The target was a glutaredoxin domain-containing protein: MKKLVKFEQPGCTPCAMVSNYLKEELNVPHESVDVTVHPEFAAHYELASVPTVLLLEVAKQEDVIGEELGRSIKFNPEELDELVEKLRS

The starting design was a 70-residue minibinder: MKKKFKAKKASKEKFLKVLEELQDELGPSNFLLKFTVAVMRGRDPEEVEYDEEDAEEAEKIFEKFEKYLD

This is the structural model for those sequences.
Amino acid sequence: MKKLVKFEQPGCTPCAMVSNYLKEELNVPHESVDVTVHPEFAAHYELASVPTVLLLEVAKQEDVIGEELGRSIKFNPEELDELVEKLRS
Amino acid sequence: MKKKFKAKKASKEKFLKVLEELQDELGPSNFLLKFTVAVMRGRDPEEVEYDEEDAEEAEKIFEKFEKYLD
Repeated sequence: MKKLVKFEQPGCTPCAMVSNYLKEELNVPHESVDVTVHPEFAAHYELASVPTVLLLEVAKQEDVIGEELGRSIKFNPEELDELVEKLRS
Repeated sequence: MKKKFKAKKASKEKFLKVLEELQDELGPSNFLLKFTVAVMRGRDPEEVEYDEEDAEEAEKIFEKFEKYLD
């Protein structure tokens, strides 16, 4: 199953912009993961910045480890649109 | 601008303690994220690159990290 996961950290204003765009403009749910609490997930995906949104193929809805189908870095509406198109395809 | 790390193959447990203290003192940042990812994936921390805008924060991180490794 496919899901969107947004990686974030405290005090990250662009992270909030991404969540607002996904919710208000694209009307899709997403999971948020704090990289300061879960550095192991950041290492697994080799993240270089937050926000980073991944489109994942996971075995169970609650999973955060899965196959990366796409990613969006920083606040980038065009990339987010593309991820959601893949989610809905 | 690159700086040579004195840090060696520190255990991940000791590194995670230092990371927690750095985040409490300096706040999280994208440089600290890149540094954390490099160490956890077993890369040499001396190979972590940073831009001039990150240099001051990197100096603070290196100083704190050295204290815990001595």

All structures and binding effects described here came from computation rather than measurement.

The first mutant carried R41F, in binder helix 2. The arginine had rested against target A43 and E46, with a hydrogen bond to the A43 backbone and a salt bridge to E46. The mutant ranked far lower than the starting design, which remained the baseline, the best design so far. No reliable binding pose was predicted. A rigid, uncharged ring was probably a poor substitute for a flexible, positive side chain beside an acidic residue.

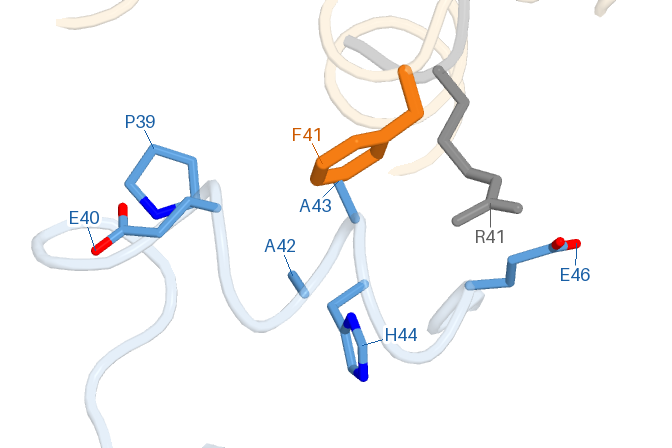
R41F is overlaid on the baseline pose, with the old side chain gray, the new one orange and target residues, including A43, H44 and E46, blue. In every panel, a dashed line is a polar contact in that particular model; the text follows the consensus of the predictions, so the two can differ.

V37I added one carbon to a helix 2 valine that sat against target A42, A43 and E46. It ranked far below the baseline, and its placement on the target was uncertain. Since both side chains are hydrophobic and branched, the result suggested a tight space with little room to spare.

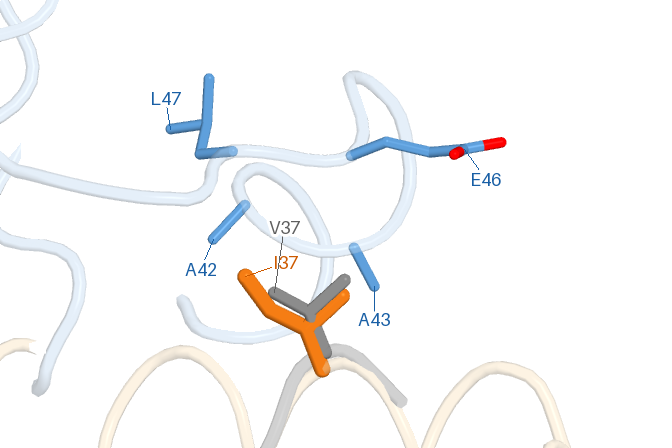
V37I is superimposed on the baseline pose beside target A42, A43, E46 and L47.

In M40F, the edit fell on a helix 2 methionine that lay across target P39, E40 and A43. This mutant ranked lower and gave no dependable pose. Methionine can bend to follow the surface of a helix, which a flat ring may have been unable to do.

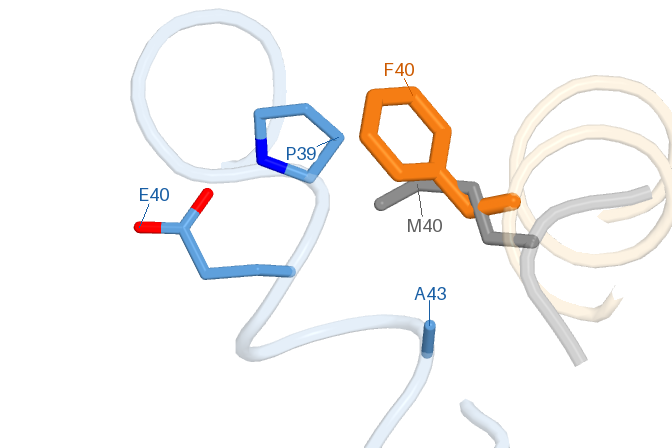
M40F is shown with target P39, E40 and A43.

R41E reversed the charge of the binder arginine that met target A43 and E46. The design ranked much lower, with no well-defined complex. The likely cause was repulsion between the new carboxylate and target E46.

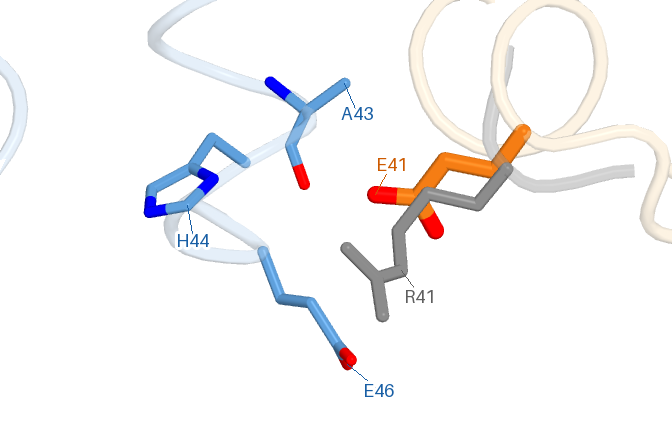
R41E is laid onto the baseline pose near target A43, H44 and E46.

E66N changed a glutamate in binder helix 3 that had no consistent contact with the target. The mutant ranked higher and became the baseline. The asparagine made no lasting contact either, so the interface did not explain the gain. Removing a negative charge may have acted indirectly.

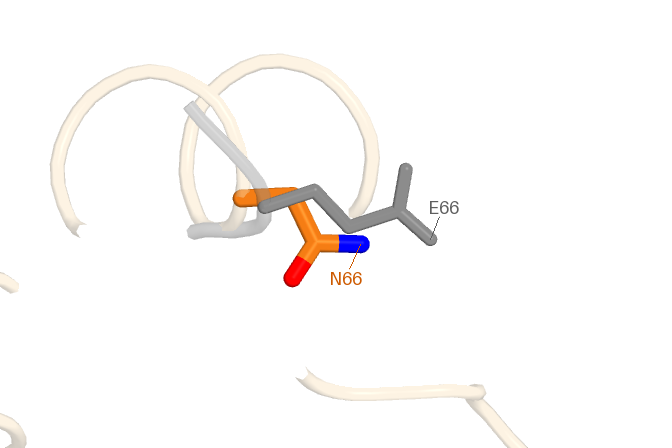
E66N is shown with the previous binder laid onto the new pose and no target residue near enough to draw.

L33M replaced a helix 2 leucine that nestled against target V35 and S49. It ranked far lower than the new baseline and could not be placed with confidence. Methionine is similarly hydrophobic but unbranched, so leucine's particular shape probably mattered.

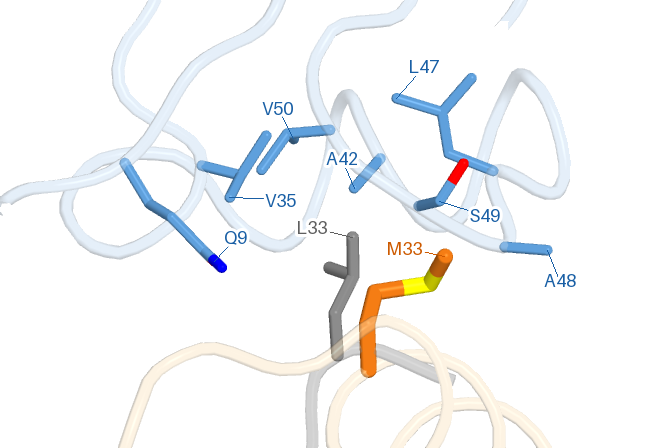
L33M is overlaid on the baseline pose among target residues including V35, A48, S49 and V50.

R41T put a short, polar residue where the binder's arginine had reached target A43 and E46. The result ranked lower, and its pose was uncertain. Threonine presumably lacked both the reach and the positive charge suited to this site.

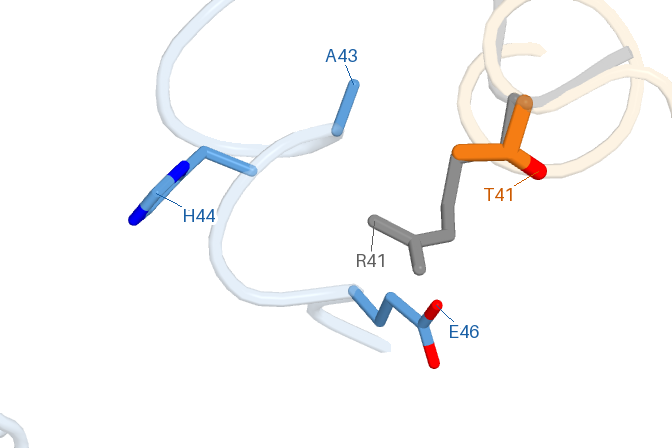
R41T appears beside target A43, H44 and E46.

F31A removed an aromatic ring from binder helix 2, at a position with no regular target contact. Ranking higher, this mutant became the baseline, now E66N+F31A. The alanine did not engage the target either. Elsewhere, binder E53 gained a salt bridge to target K74, while binder P28 lost touch with target T36. The smaller residue may have let the helices settle differently, though these contacts did not establish the cause.

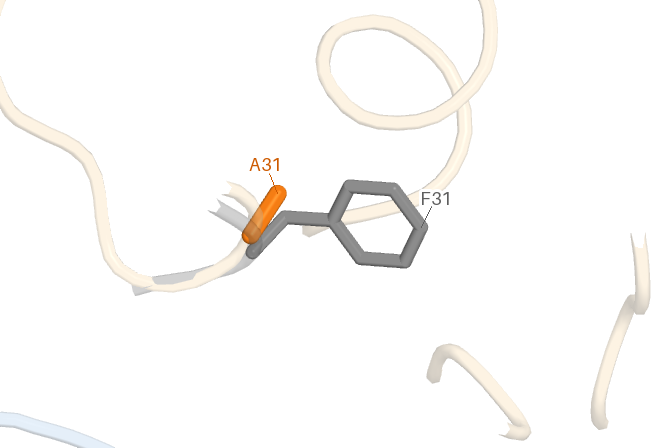
F31A is shown with no target residue within drawing distance.

N30S shortened a helix 2 asparagine that leaned on target S49 and hydrogen-bonded to the backbone of target V50. It ranked far lower, and no trustworthy pose emerged. Serine can also form hydrogen bonds, but it probably could not match the reach and geometry of the amide. A backbone partner has little freedom to move toward a shorter side chain.

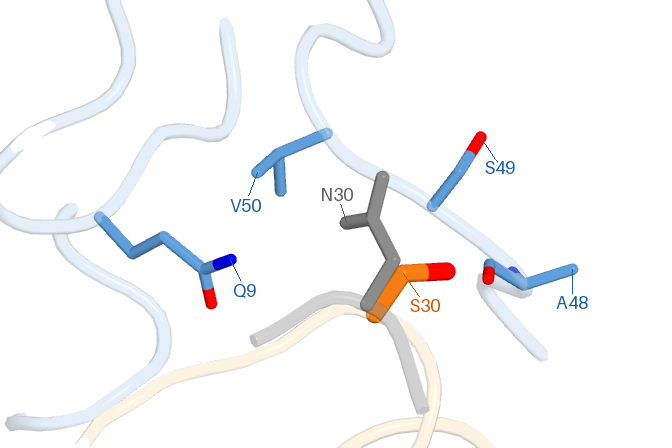
N30S is superimposed on the baseline pose with target Q9, A48, S49 and V50.

R41K exchanged one basic residue for another, where the binder's arginine had bonded to the target's A43 backbone and E46 side chain. The mutant ranked about level with the baseline, and arginine was retained. Lysine still lay against target A43 and E46, but without the hydrogen bond or salt bridge. This suggested that a long, positive side chain mattered more than either specific bond.

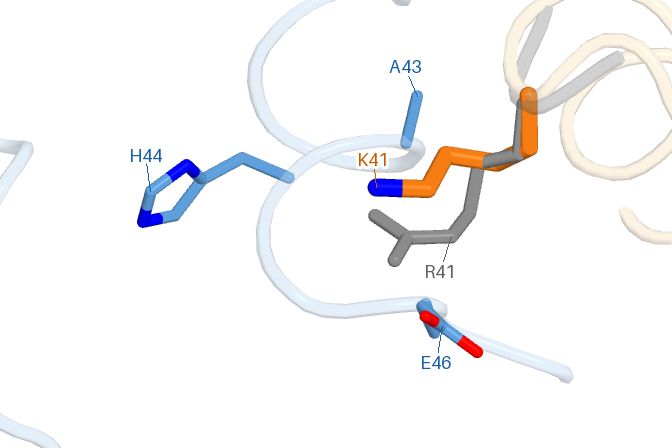
R41K is drawn with target A43, H44 and E46.

With L33Y, an aromatic residue took the place of the binder leucine next to target V35 and S49. This design ranked far below the baseline and had no settled position on the target. The ring and its hydroxyl were probably too bulky for the space that leucine filled.

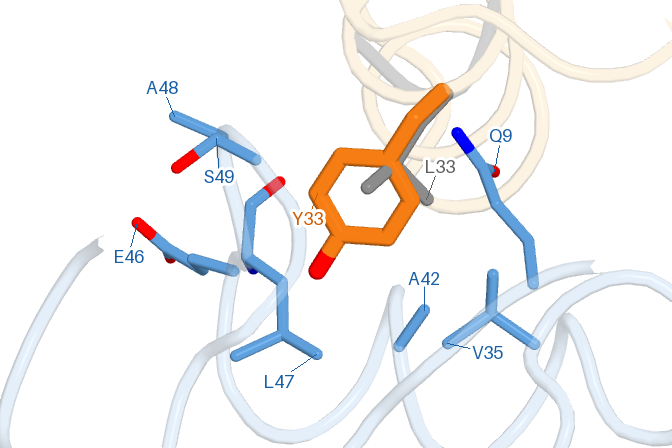
L33Y is laid onto the baseline pose near target residues including Q9, V35, L47 and S49.

F15M altered a phenylalanine in binder helix 1 that made no sustained contact with the target. It ranked far higher and was carried forward, making the baseline E66N+F31A+F15M. The methionine also stayed out of the interface, although binder P28 regained its contact with target T36. That alone hardly explained so large a gain. Better packing within the binder was one possible reason.

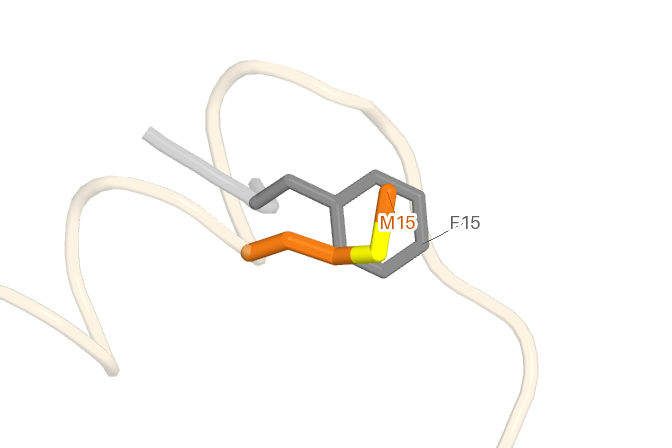
F15M is pictured with no target residue close enough to include.

V37M lengthened the binder side chain that fitted against target A42, A43 and E46. The mutant ranked much lower, without a reliable pose. As with isoleucine, extra volume seemed to be the problem, and flexibility did not make up for it.

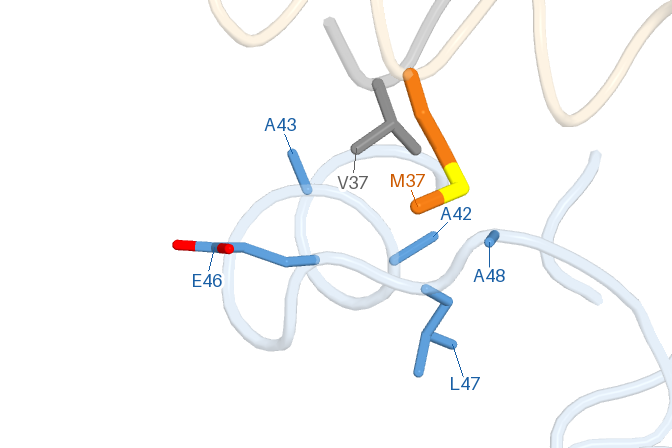
V37M is shown with target A42, A43, E46, L47 and A48.

V37Y placed a tyrosine at the same binder position, where valine had touched target A42, A43 and E46. It too ranked far lower. The prediction gave no clear arrangement of the two proteins, plausibly because the large ring held binder helix 2 away from the target.

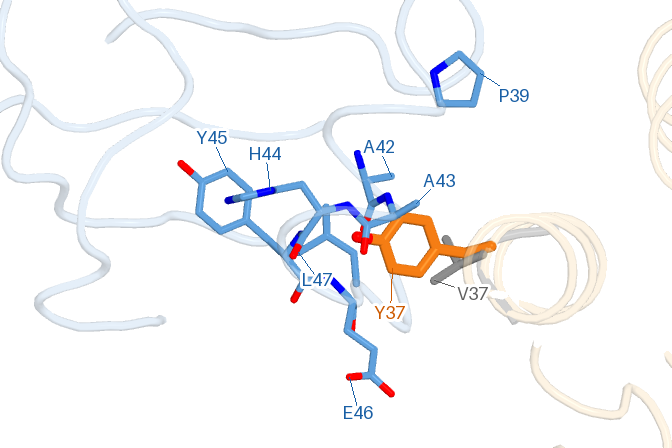
V37Y is overlaid on the baseline pose among target residues including A42, A43, Y45 and E46.

E53D trimmed one carbon from the helix 3 glutamate that paired with target K74. Its rank was essentially unchanged, so the baseline kept glutamate. Aspartate formed the same salt bridge, perhaps because the target's flexible lysine could accommodate either length.

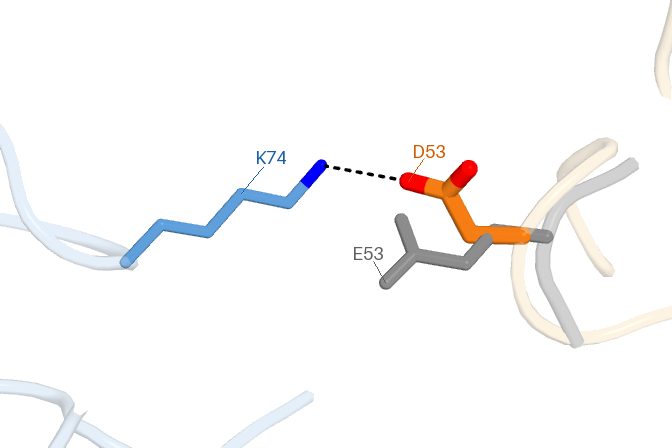
E53D is drawn alongside target K74.

K34I replaced a helix 2 lysine that rested on target A48. This mutant ranked far lower. The binder shifted on the target, and the isoleucine held no consistent contact. Lysine's long carbon chain can serve as a packing surface, and a shorter residue branched near the backbone may not have reproduced it.

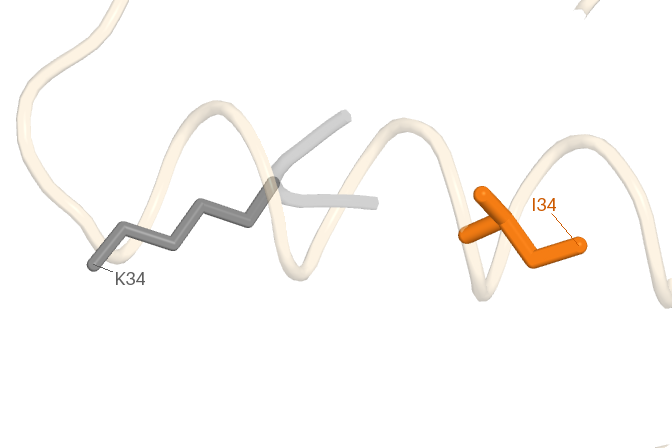
K34I is shown with the previous binder laid onto the new pose and no target residue in drawing range.

V37K introduced a positive charge at the binder valine bordering target A42, A43 and E46. It ranked far beneath the baseline, and its binding mode was unresolved. Although target E46 offered an opposite charge nearby, lysine was probably too long for the site, and burying its charge would have been costly.

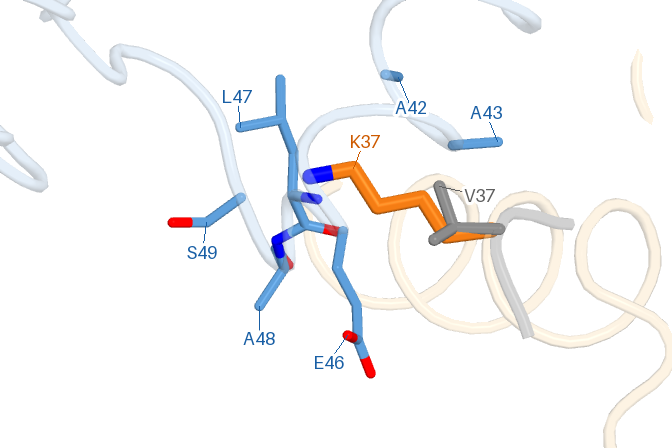
V37K is superimposed on the baseline pose near target residues including A42, A43 and E46.

L33H set a polar ring where the binder's leucine had met target V35 and S49. The design ranked much lower and yielded no convincing pose. Together with methionine and tyrosine, histidine pointed to a site that preferred leucine's branched, nonpolar shape.

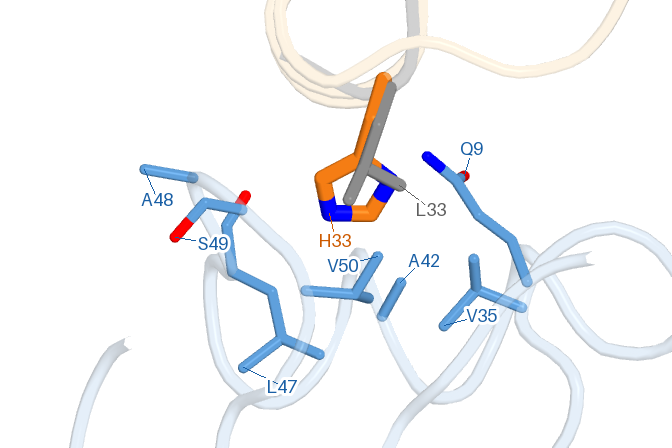
L33H is laid onto the baseline pose beside target residues including V35, A48, S49 and V50.

R41Y replaced the binder arginine that, in this baseline, touched target A43 and E46, formed a salt bridge with E46 and hydrogen-bonded to the backbones of A43 and H44. It ranked far lower and was not kept. Tyrosine made no persistent target contact. As with phenylalanine, a neutral ring apparently could not stand in for a flexible, positive chain.

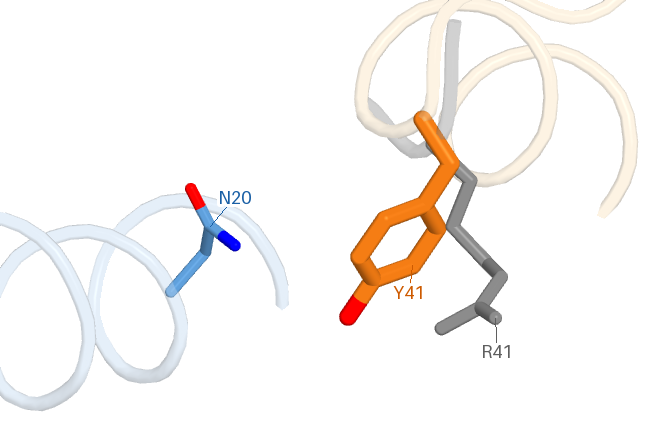
R41Y is shown with target N20, with the previous binder laid onto the new pose.

The best design overall was E66N+F31A+F15M, which ranked far higher than the start and had a confidently predicted interface: MKKKFKAKKASKEKMLKVLEELQDELGPSNALLKFTVAVMRGRDPEEVEYDEEDAEEAEKIFEKFNKYLD

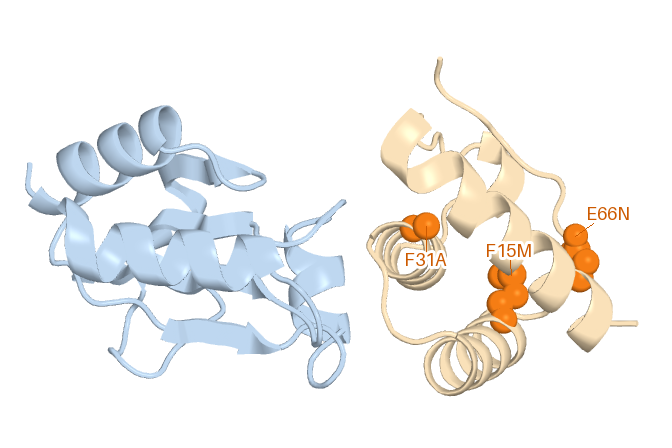
The whole final complex shows the target in pale blue and the binder in pale orange, with side chains that differ from the start as orange spheres.

The predictions favored a binder that laid helix 2 along the target's helical residues P39 to H44 and the loop from E46 to V50. On that binder helix, they preferred an asparagine at 30 to reach the target's V50 backbone, a leucine at 33 against target V35 and S49, and a lysine at 34 over target A48. They also favored a compact valine at 37 against target A42, A43 and E46, a pliable methionine at 40 across target P39, E40 and A43, and a long, positive residue at 41, either arginine or lysine, beside target E46.

Around this core, either acidic residue at binder position 53 paired with target K74. Binder Q23 touched target T36, binder P28 met target Q9, P10 and T36, and binder R43 formed a salt bridge with target E46, though no edit tested those positions.

The edits to avoid for predicted binding were larger residues at binder position 37, methionine or rings at 33, serine at 30, isoleucine at 34, phenylalanine at 40, and acidic, aromatic or short residues at 41. All the gains came at positions without stable target contacts, so the predictions favored preserving the binding face and combining it with M15, A31 and N66 elsewhere in the binder.